# Fitting a nanobody to an archease surface

The surface this nanobody covers belongs to an archease domain-containing protein from unclassified Candidatus Rokubacteria. It centres on a helix carrying both hydrophobic and acidic side chains, flanked by a strand leading into a proline-bearing loop and by another loop with two phenylalanines.

Target sequence: MEVVGDDLDDLFATAARAVAEVMVDPATVRRVIERDVELAAPSLDLLLYDWLSELIYLKDAEQLVFPDAEVRVRGEAPCRLAARLRGDVLDRARAALRADPKAVTFHRFALEPYAGGWRARVVIDV

Starting nanobody: QVQLQESGGGLVQAGGSLRLSCVASGRNLEDDIMVWFRQAPGKERKFVAAIKLGDALDAESVKGRFTISRDNAKNTVHLQMNSLKPEDTAVYYCHSYNRREDLHYWGKGTQVTVSS

Predicted structure:
């Protein structure tokens, strides 16, 4: 998947929404469950990798999907993320399911400045 | 006690090669993200390469020249450094972390010096 954002906060939020869209049609998911997430990583690349991996983990461990994400990214070495996720339990009777991602990979992974903002490329193993 | 021990650093001429090793004791690193960082004098520590489960990520400045790999049987991570340049001169640190367990470990570093 490829995403762009006006800044790092927007990029990380857009990437999270893109992962949710891999799993479900977001219009079919209620926003009745909220989760706060805090992460730290040694670089922005690893922070993005860990962030998207957390979304897959929440799907696997707790059967939750989050079409809405508010994200703040700050600092350098370590880079820090604080986020609020809104979504619901994956329910086949209510949600239009799509794919079941297994993992975020390092394959062709990129996070770079782009046109005054940011661009990322992330390959997800489905 | 978990310990990371780097080796393989040294003095090499530009264009040469070195292979760094990082051996872990006290913890199985198979599920960790293993990272190489480097720090030039007076500079911030910089990301070089990372590996998880055989899947590798390289910093742009070393892409095509450095290769990170792991040998899980020996609990060891390697950094193969080819086509070395003077700007690669730094202390190289091995780092392991596991996000799920909030565990972070650092080695003491190994000096790499590339002469022109």
């Amino acid at each position: 998947m490829e995403v762009v954002g006006d800044d790092l906060d927007d990029l990380f939020a857009t990437a999270a929404r893109a992962v949710a869209e891999v799993m479900v049609d977001p219009a079919t998911v209620r926003r009745v469950i909220e989760r706060d997430v805090e992460l730290a990583a040694p670089s922005l690349d690893l922070l993005l990798y860990d962030w998207l991996s957390e979304l897959i983990y929440l799907k696997d461990a707790e059967q939750l999907v989050f079409p809405d994400a508010e994200v703040r990214v700050r600092g350098e070495a370590p880079c820090r993320l604080a986020a609020r996720l809104r979504g619901d339990v994956l329910d086949r009777a209510r949600a239009a399911l799509r794919a079941d991602p297994k993992a975020v990979t390092f394959h062709r992974f990129a996070l770079e400045p782009y046109a005054g903002g940011w661009r990322a490329r992330v390959v997800i193993d489905v | 006690q978990v310990q990371l021990q780097e080796s393989g650093g040294g003095l090499v001429q530009a264009g040469g090669s070195l292979r760094l090793s990082c051996v872990a004791s006290g913890r199985n690193l198979e599920d960790d993200i293993m990272v190489w960082f480097r720090q030039a004098p007076g500079k911030e520590r910089k990301f070089v390469a990372a590996i998880k489960l055989g899947d590798a990520l390289d910093a742009e400045s070393v892409k095509g020249r450095f290769t990170i790999s792991r040998d899980n049987a020996k609990n060891t991570v390697h950094l193969q450094m080819n086509s070395l340049k003077p700007e690669d001169t730094a202390v190289y640190y091995c780092h392991s972390y596991n996000r799920r367990e909030d565990l972070h470990y650092w080695g003491k570093g190994t000096q790499v010096t590339v002469s022109s």

Nothing here rests on measurement: the structures and outcomes are all computed. Numbering runs sequentially along each chain and follows no antibody scheme. Each step makes replacements in the parent, the best design so far, and only an improvement is carried forward.

## Step 1: Positions 55 and 57

In CDR2, D to L at position 55 comes with L to D at position 57. Binder D55 lies against target T105 and F106 and hydrogen-bonds to the F106 backbone, while binder L57 rests on target F106 and F109. The variant is predicted to perform far worse than the parent. It cannot be placed reliably, but the swap plausibly costs a hydrogen bond and pushes a charge against two aromatic rings.

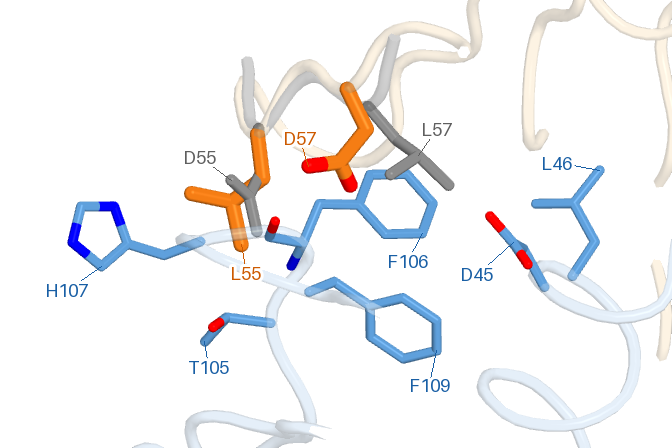
D55L and L57D laid onto the parent's pose, with old side chains gray, new ones orange and target residues, including T105, F106 and F109, blue. The close-ups each come from a single predicted structure, whose polar contacts are dashed; the text goes by what most predictions agree on, which may be fewer bonds.

## Step 2: Positions 57 and 100

Here we have L to V at position 57 and R to Y at position 100. The leucine touches target F106 and F109; the CDR3 arginine forms a salt bridge with target E54 and leans on target Y57. The computed result is a regression. Valine reaches only F106, and tyrosine grazes Y57 with no salt bridge. Either loss could be responsible.

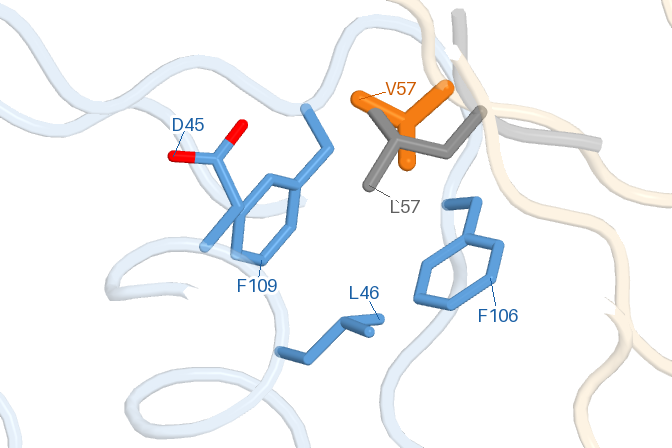
L57V beside target F106 and F109.

## Step 3: Position 99

The replacement is R to Y at position 99, in CDR3, where arginine contacts target L39 and D50 and pairs with target E54. Predicted affinity increases, and this becomes the parent. Tyrosine keeps L39 and D50, lies against E54, and hydrogen-bonds to both its side chain and backbone. That combination apparently outweighs the salt bridge.

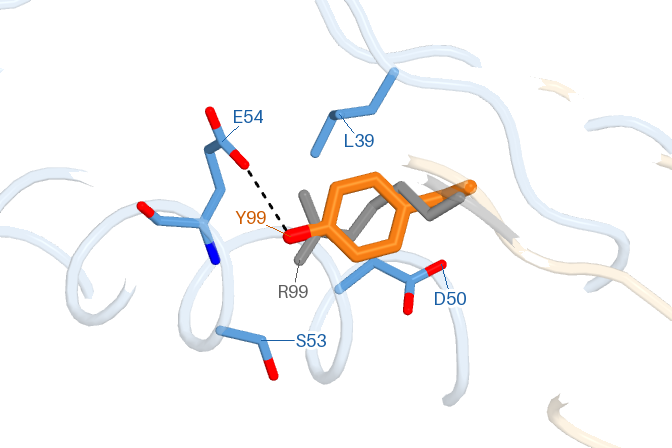
R99Y among target L39, D50, S53 and E54.

## Step 4: Position 55

D to H at position 55 replaces the aspartate that touches target T105 and F106 and bonds to the latter's backbone. Binding is expected to be far looser. Histidine contacts target F106 and H107 without that bond. Elsewhere, binder F47 gains target S43 and L46, binder K52 gains F106, and binder H95 loses target P42. The added contacts seem a poor exchange for the backbone bond.

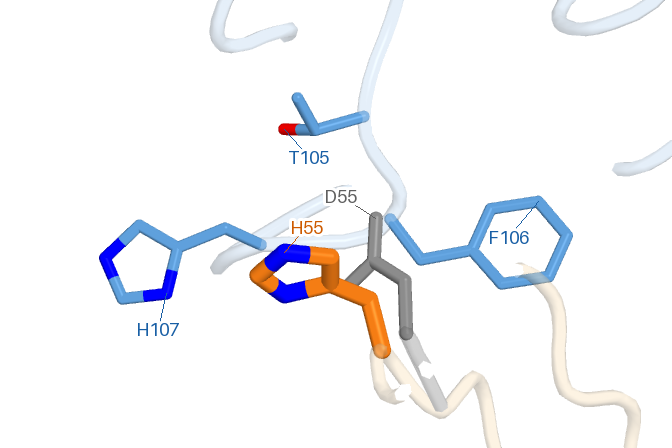
D55H beside target T105, F106 and H107.

## Step 5: Positions 57 and 100

L to A at position 57 and R to N at position 100 alter the leucine on target F106 and F109 and the arginine by target E54 and Y57. The prediction is for greatly weakened binding. No dependable pose emerges; both shorter side chains may fall short of their partners.

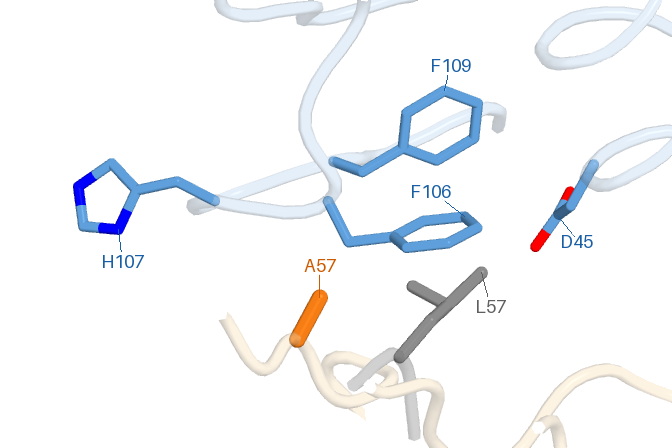
L57A near target F106, H107 and F109.

## Step 6: Position 58

D to Y at position 58 changes a CDR2 residue with no lasting target contact. The modelled association seems to hold, and the parent stays. Tyrosine finds no partner either, which probably explains the indifference.

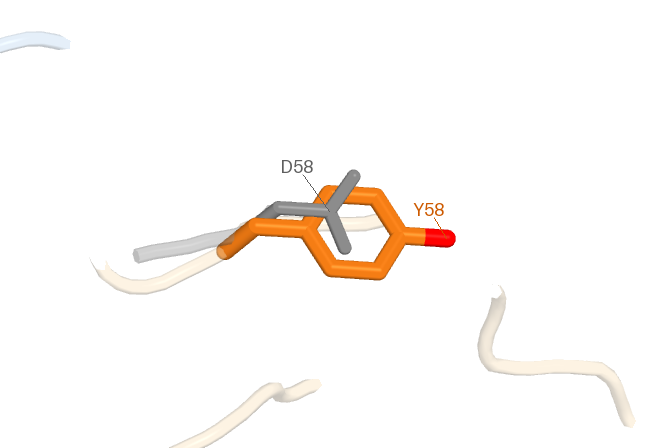
D58Y, with no target residue near enough to draw.

## Step 7: Positions 56 and 102

A to T at position 56 accompanies D to G at position 102. The CDR2 alanine just brushes target F106, and the CDR3 aspartate has no persistent contact. This variant is predicted to outperform the parent, and both replacements are kept. Threonine still only brushes F106 and glycine stays clear, so the contacts neither explain the gain nor assign it to either.

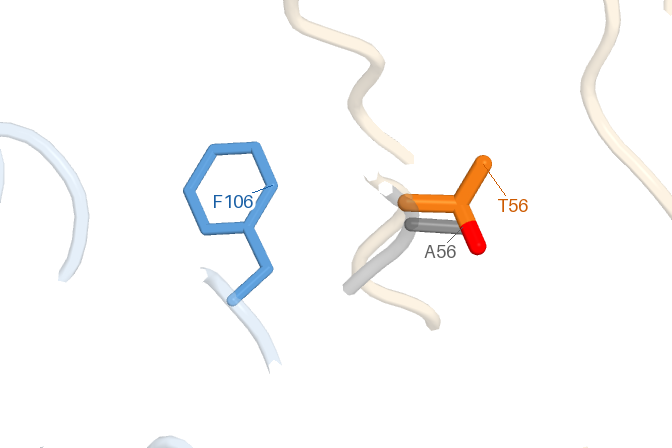
A56T next to target F106.

## Step 8: Position 99

Y to F at position 99 removes the hydroxyl from a tyrosine that now touches target L39, D50, S53 and E54 and hydrogen-bonds to E54. In the prediction, this is a regression. The ring keeps its neighbours, but the E54 bonds vanish, as does a bond from binder R100 to target Y57. The hydroxyl therefore appears to matter.

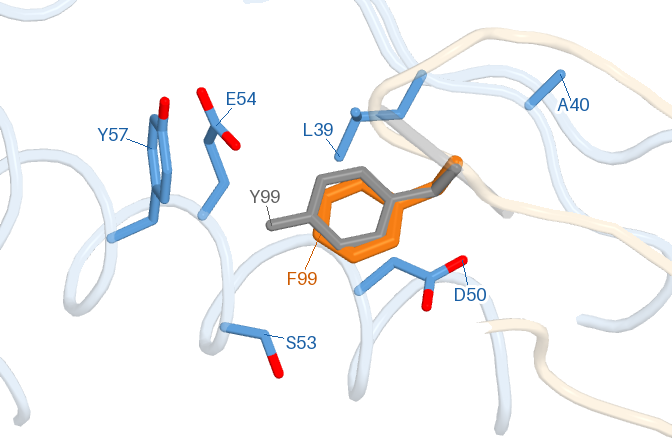
Y99F among target L39, D50, S53, E54 and Y57.

## Step 9: Position 99

Y to H at position 99 exchanges that same E54-bonded tyrosine for a smaller polar ring. Computed affinity decreases. Histidine bonds to the target E54 side chain but misses its backbone, and rests only against target D50. The site probably needs tyrosine's reach as well as its polarity.

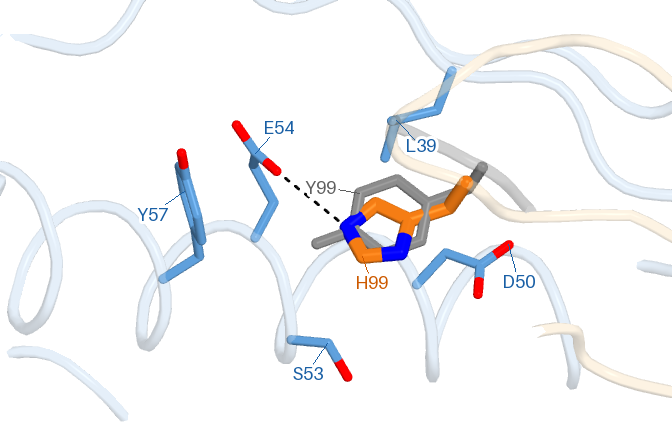
Y99H near target L39, D50 and E54.

## Step 10: Position 50

A to Q at position 50 lengthens a CDR2 side chain whose methyl meets target F106. Expected binding is much looser than the parent's. The complex has no trustworthy arrangement, and glutamine may be too large or too polar here.

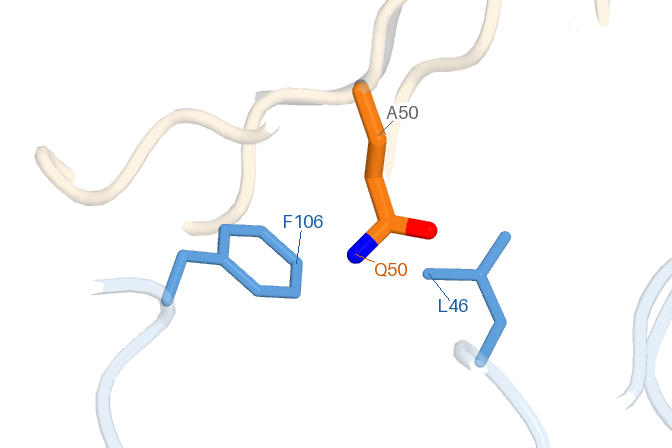
A50Q laid onto the parent's pose, by target L46 and F106.

## Step 11: Position 50

A to W at position 50 puts a large aromatic where alanine touches target F106. Modelled binding is severely weakened. Again the binder cannot be placed with confidence. Since a hydrophobic ring fares badly too, crowding is the likelier common cause.

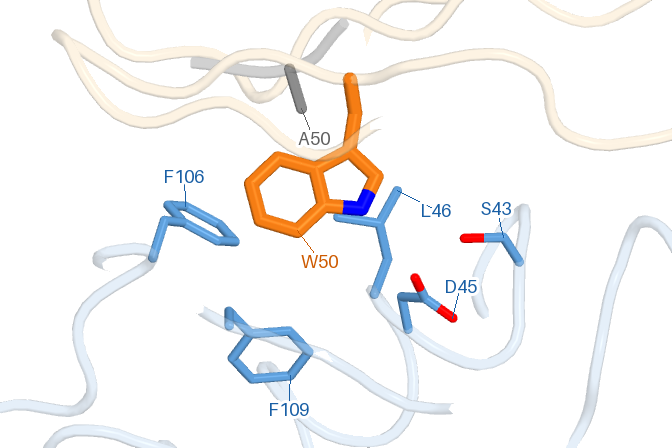
A50W near target D45, L46, F106 and F109.

## Step 12: Positions 50 and 100

A to F at position 50 is paired with R to F at position 100. The alanine contacts target F106; the arginine salt-bridges target E54 and both touches and hydrogen-bonds to target Y57. The predicted association deteriorates sharply, leaving no reliable pose. Crowding at position 50 would fit, though losing the arginine may contribute.

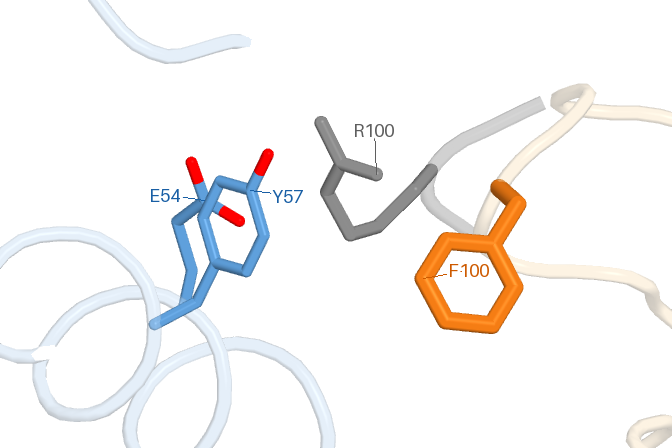
R100F laid onto the parent's pose, beside target E54 and Y57.

## Step 13: Position 30

E to S at position 30 removes a CDR1 charge that has no stable partner on the target. The variant is predicted to perform on par with the parent and is not kept. Serine makes no lasting contact either, suggesting a peripheral position.

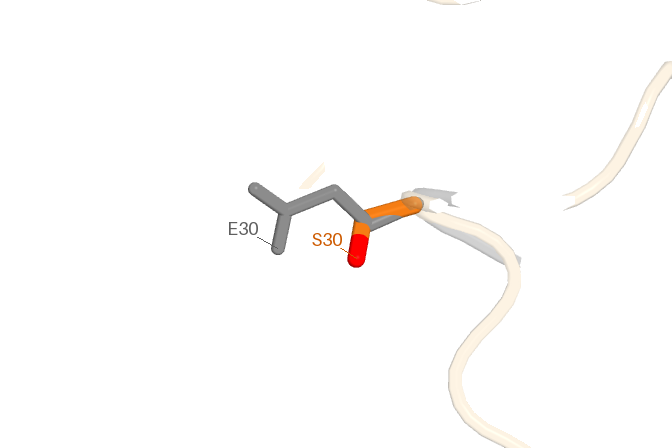
E30S, with no target residue within drawing range.

## Step 14: Positions 55 and 56

D to T at position 55 comes with T to G at position 56. The aspartate holds target T105 and F106, with its backbone bond, while the threonine skims F106. The computed outcome is a large regression. Binder T55 contacts target F106 and H107 without the bond, and binder G56 still skims F106. Binder H95 loses target P42, and binder R100 its bond to target Y57. The resemblance to step 4 points toward position 55, though glycine could also loosen the loop.

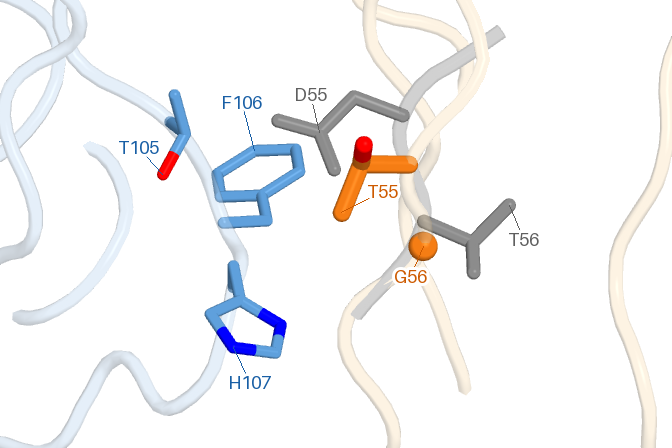
D55T and T56G beside target T105, F106 and H107.

## Step 15: Position 53

L to G at position 53 removes a CDR2 side chain with no consistent target contact. Predicted affinity holds, and the parent is retained. Glycine is likewise unengaged, so the leucine probably adds little to the interface.

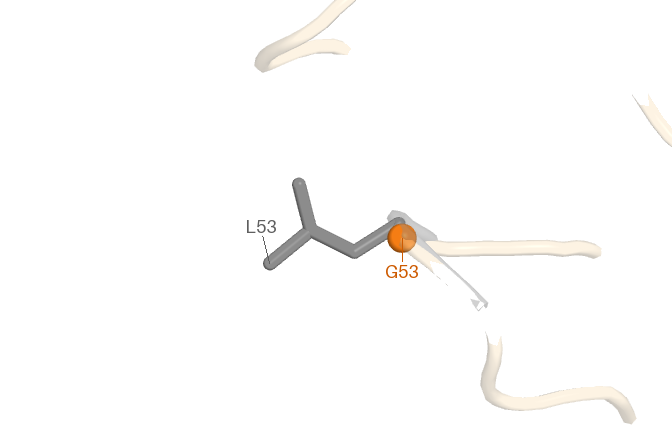
L53G, with no target residue close enough to show.

## Step 16: Position 33

I to M at position 33 changes a CDR1 residue resting on target Y49. Binding is expected to be tighter, and methionine is carried forward. It touches target L46, Y49 and F106, while binder A50 gives up F106 and binder Y97 gives up L46. The longer, flexible chain seems to bridge the hydrophobic parts of helix and loop.

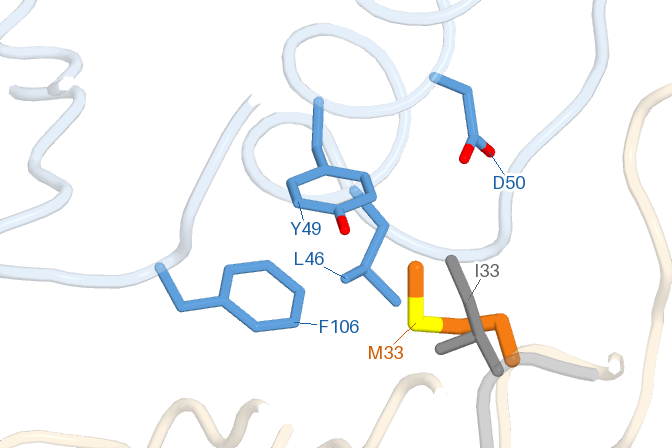
I33M among target L46, Y49, D50 and F106.

## Step 17: Position 97

Y to N at position 97 replaces a CDR3 ring that lies against target P42 and D50 and hydrogen-bonds to D50. The prediction is for much weaker binding. Asparagine keeps the bond but loses the packing. Bonds from binder Y99 to the target E54 side chain and from binder H104 to the target A40 backbone also go, although binder A50 regains target F106. The ring may help seat CDR3 as a whole.

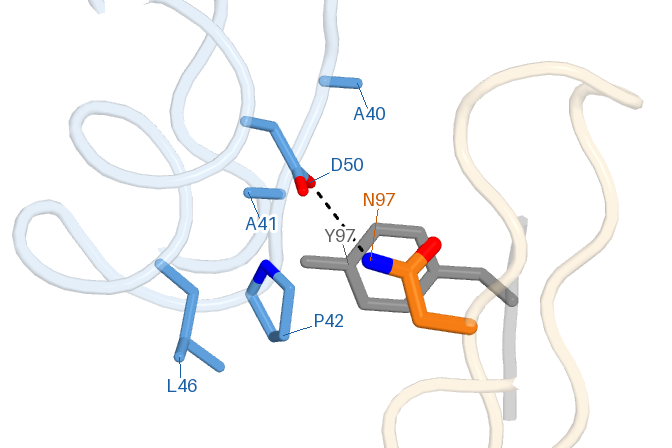
Y97N near target A40, P42, L46 and D50.

## The resulting design and what the target wants

The best design comes from step 16 and carries I33M, A56T, R99Y and D102G. It is predicted to bind far better than the start, with a confidently modelled interface.

Final nanobody: QVQLQESGGGLVQAGGSLRLSCVASGRNLEDDMMVWFRQAPGKERKFVAAIKLGDTLDAESVKGRFTISRDNAKNTVHLQMNSLKPEDTAVYYCHSYNYREGLHYWGKGTQVTVSS

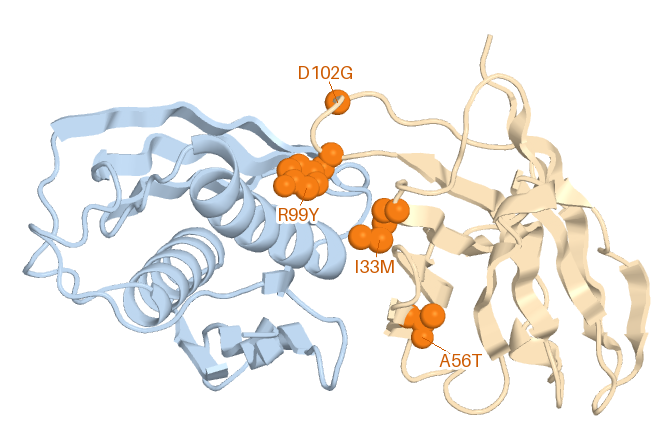
The final complex, with the target pale blue, the binder pale orange and side chains that differ from the start as orange spheres.

Along the target helix, the predictions favor tyrosines at binder positions 97 and 99, combining ring packing with hydrogen bonds to target D50 and E54. At binder position 33 they favor methionine, which spans target L46, Y49 and F106.

At the target's phenylalanine loop, they favor aspartate at binder position 55, apparently for its backbone bond, and a small residue at position 50. Binder L57 and R100 look worth keeping, though neither is changed alone, and binder T56 and G102 are supported only as a pair. The replacements at binder positions 30, 53 and 58 make little predicted difference.

The predictions argue against adding bulk at position 50, giving up the aspartate at 55, trading the ring at 97 for a short polar group, or sacrificing either reach or hydroxyl at 99.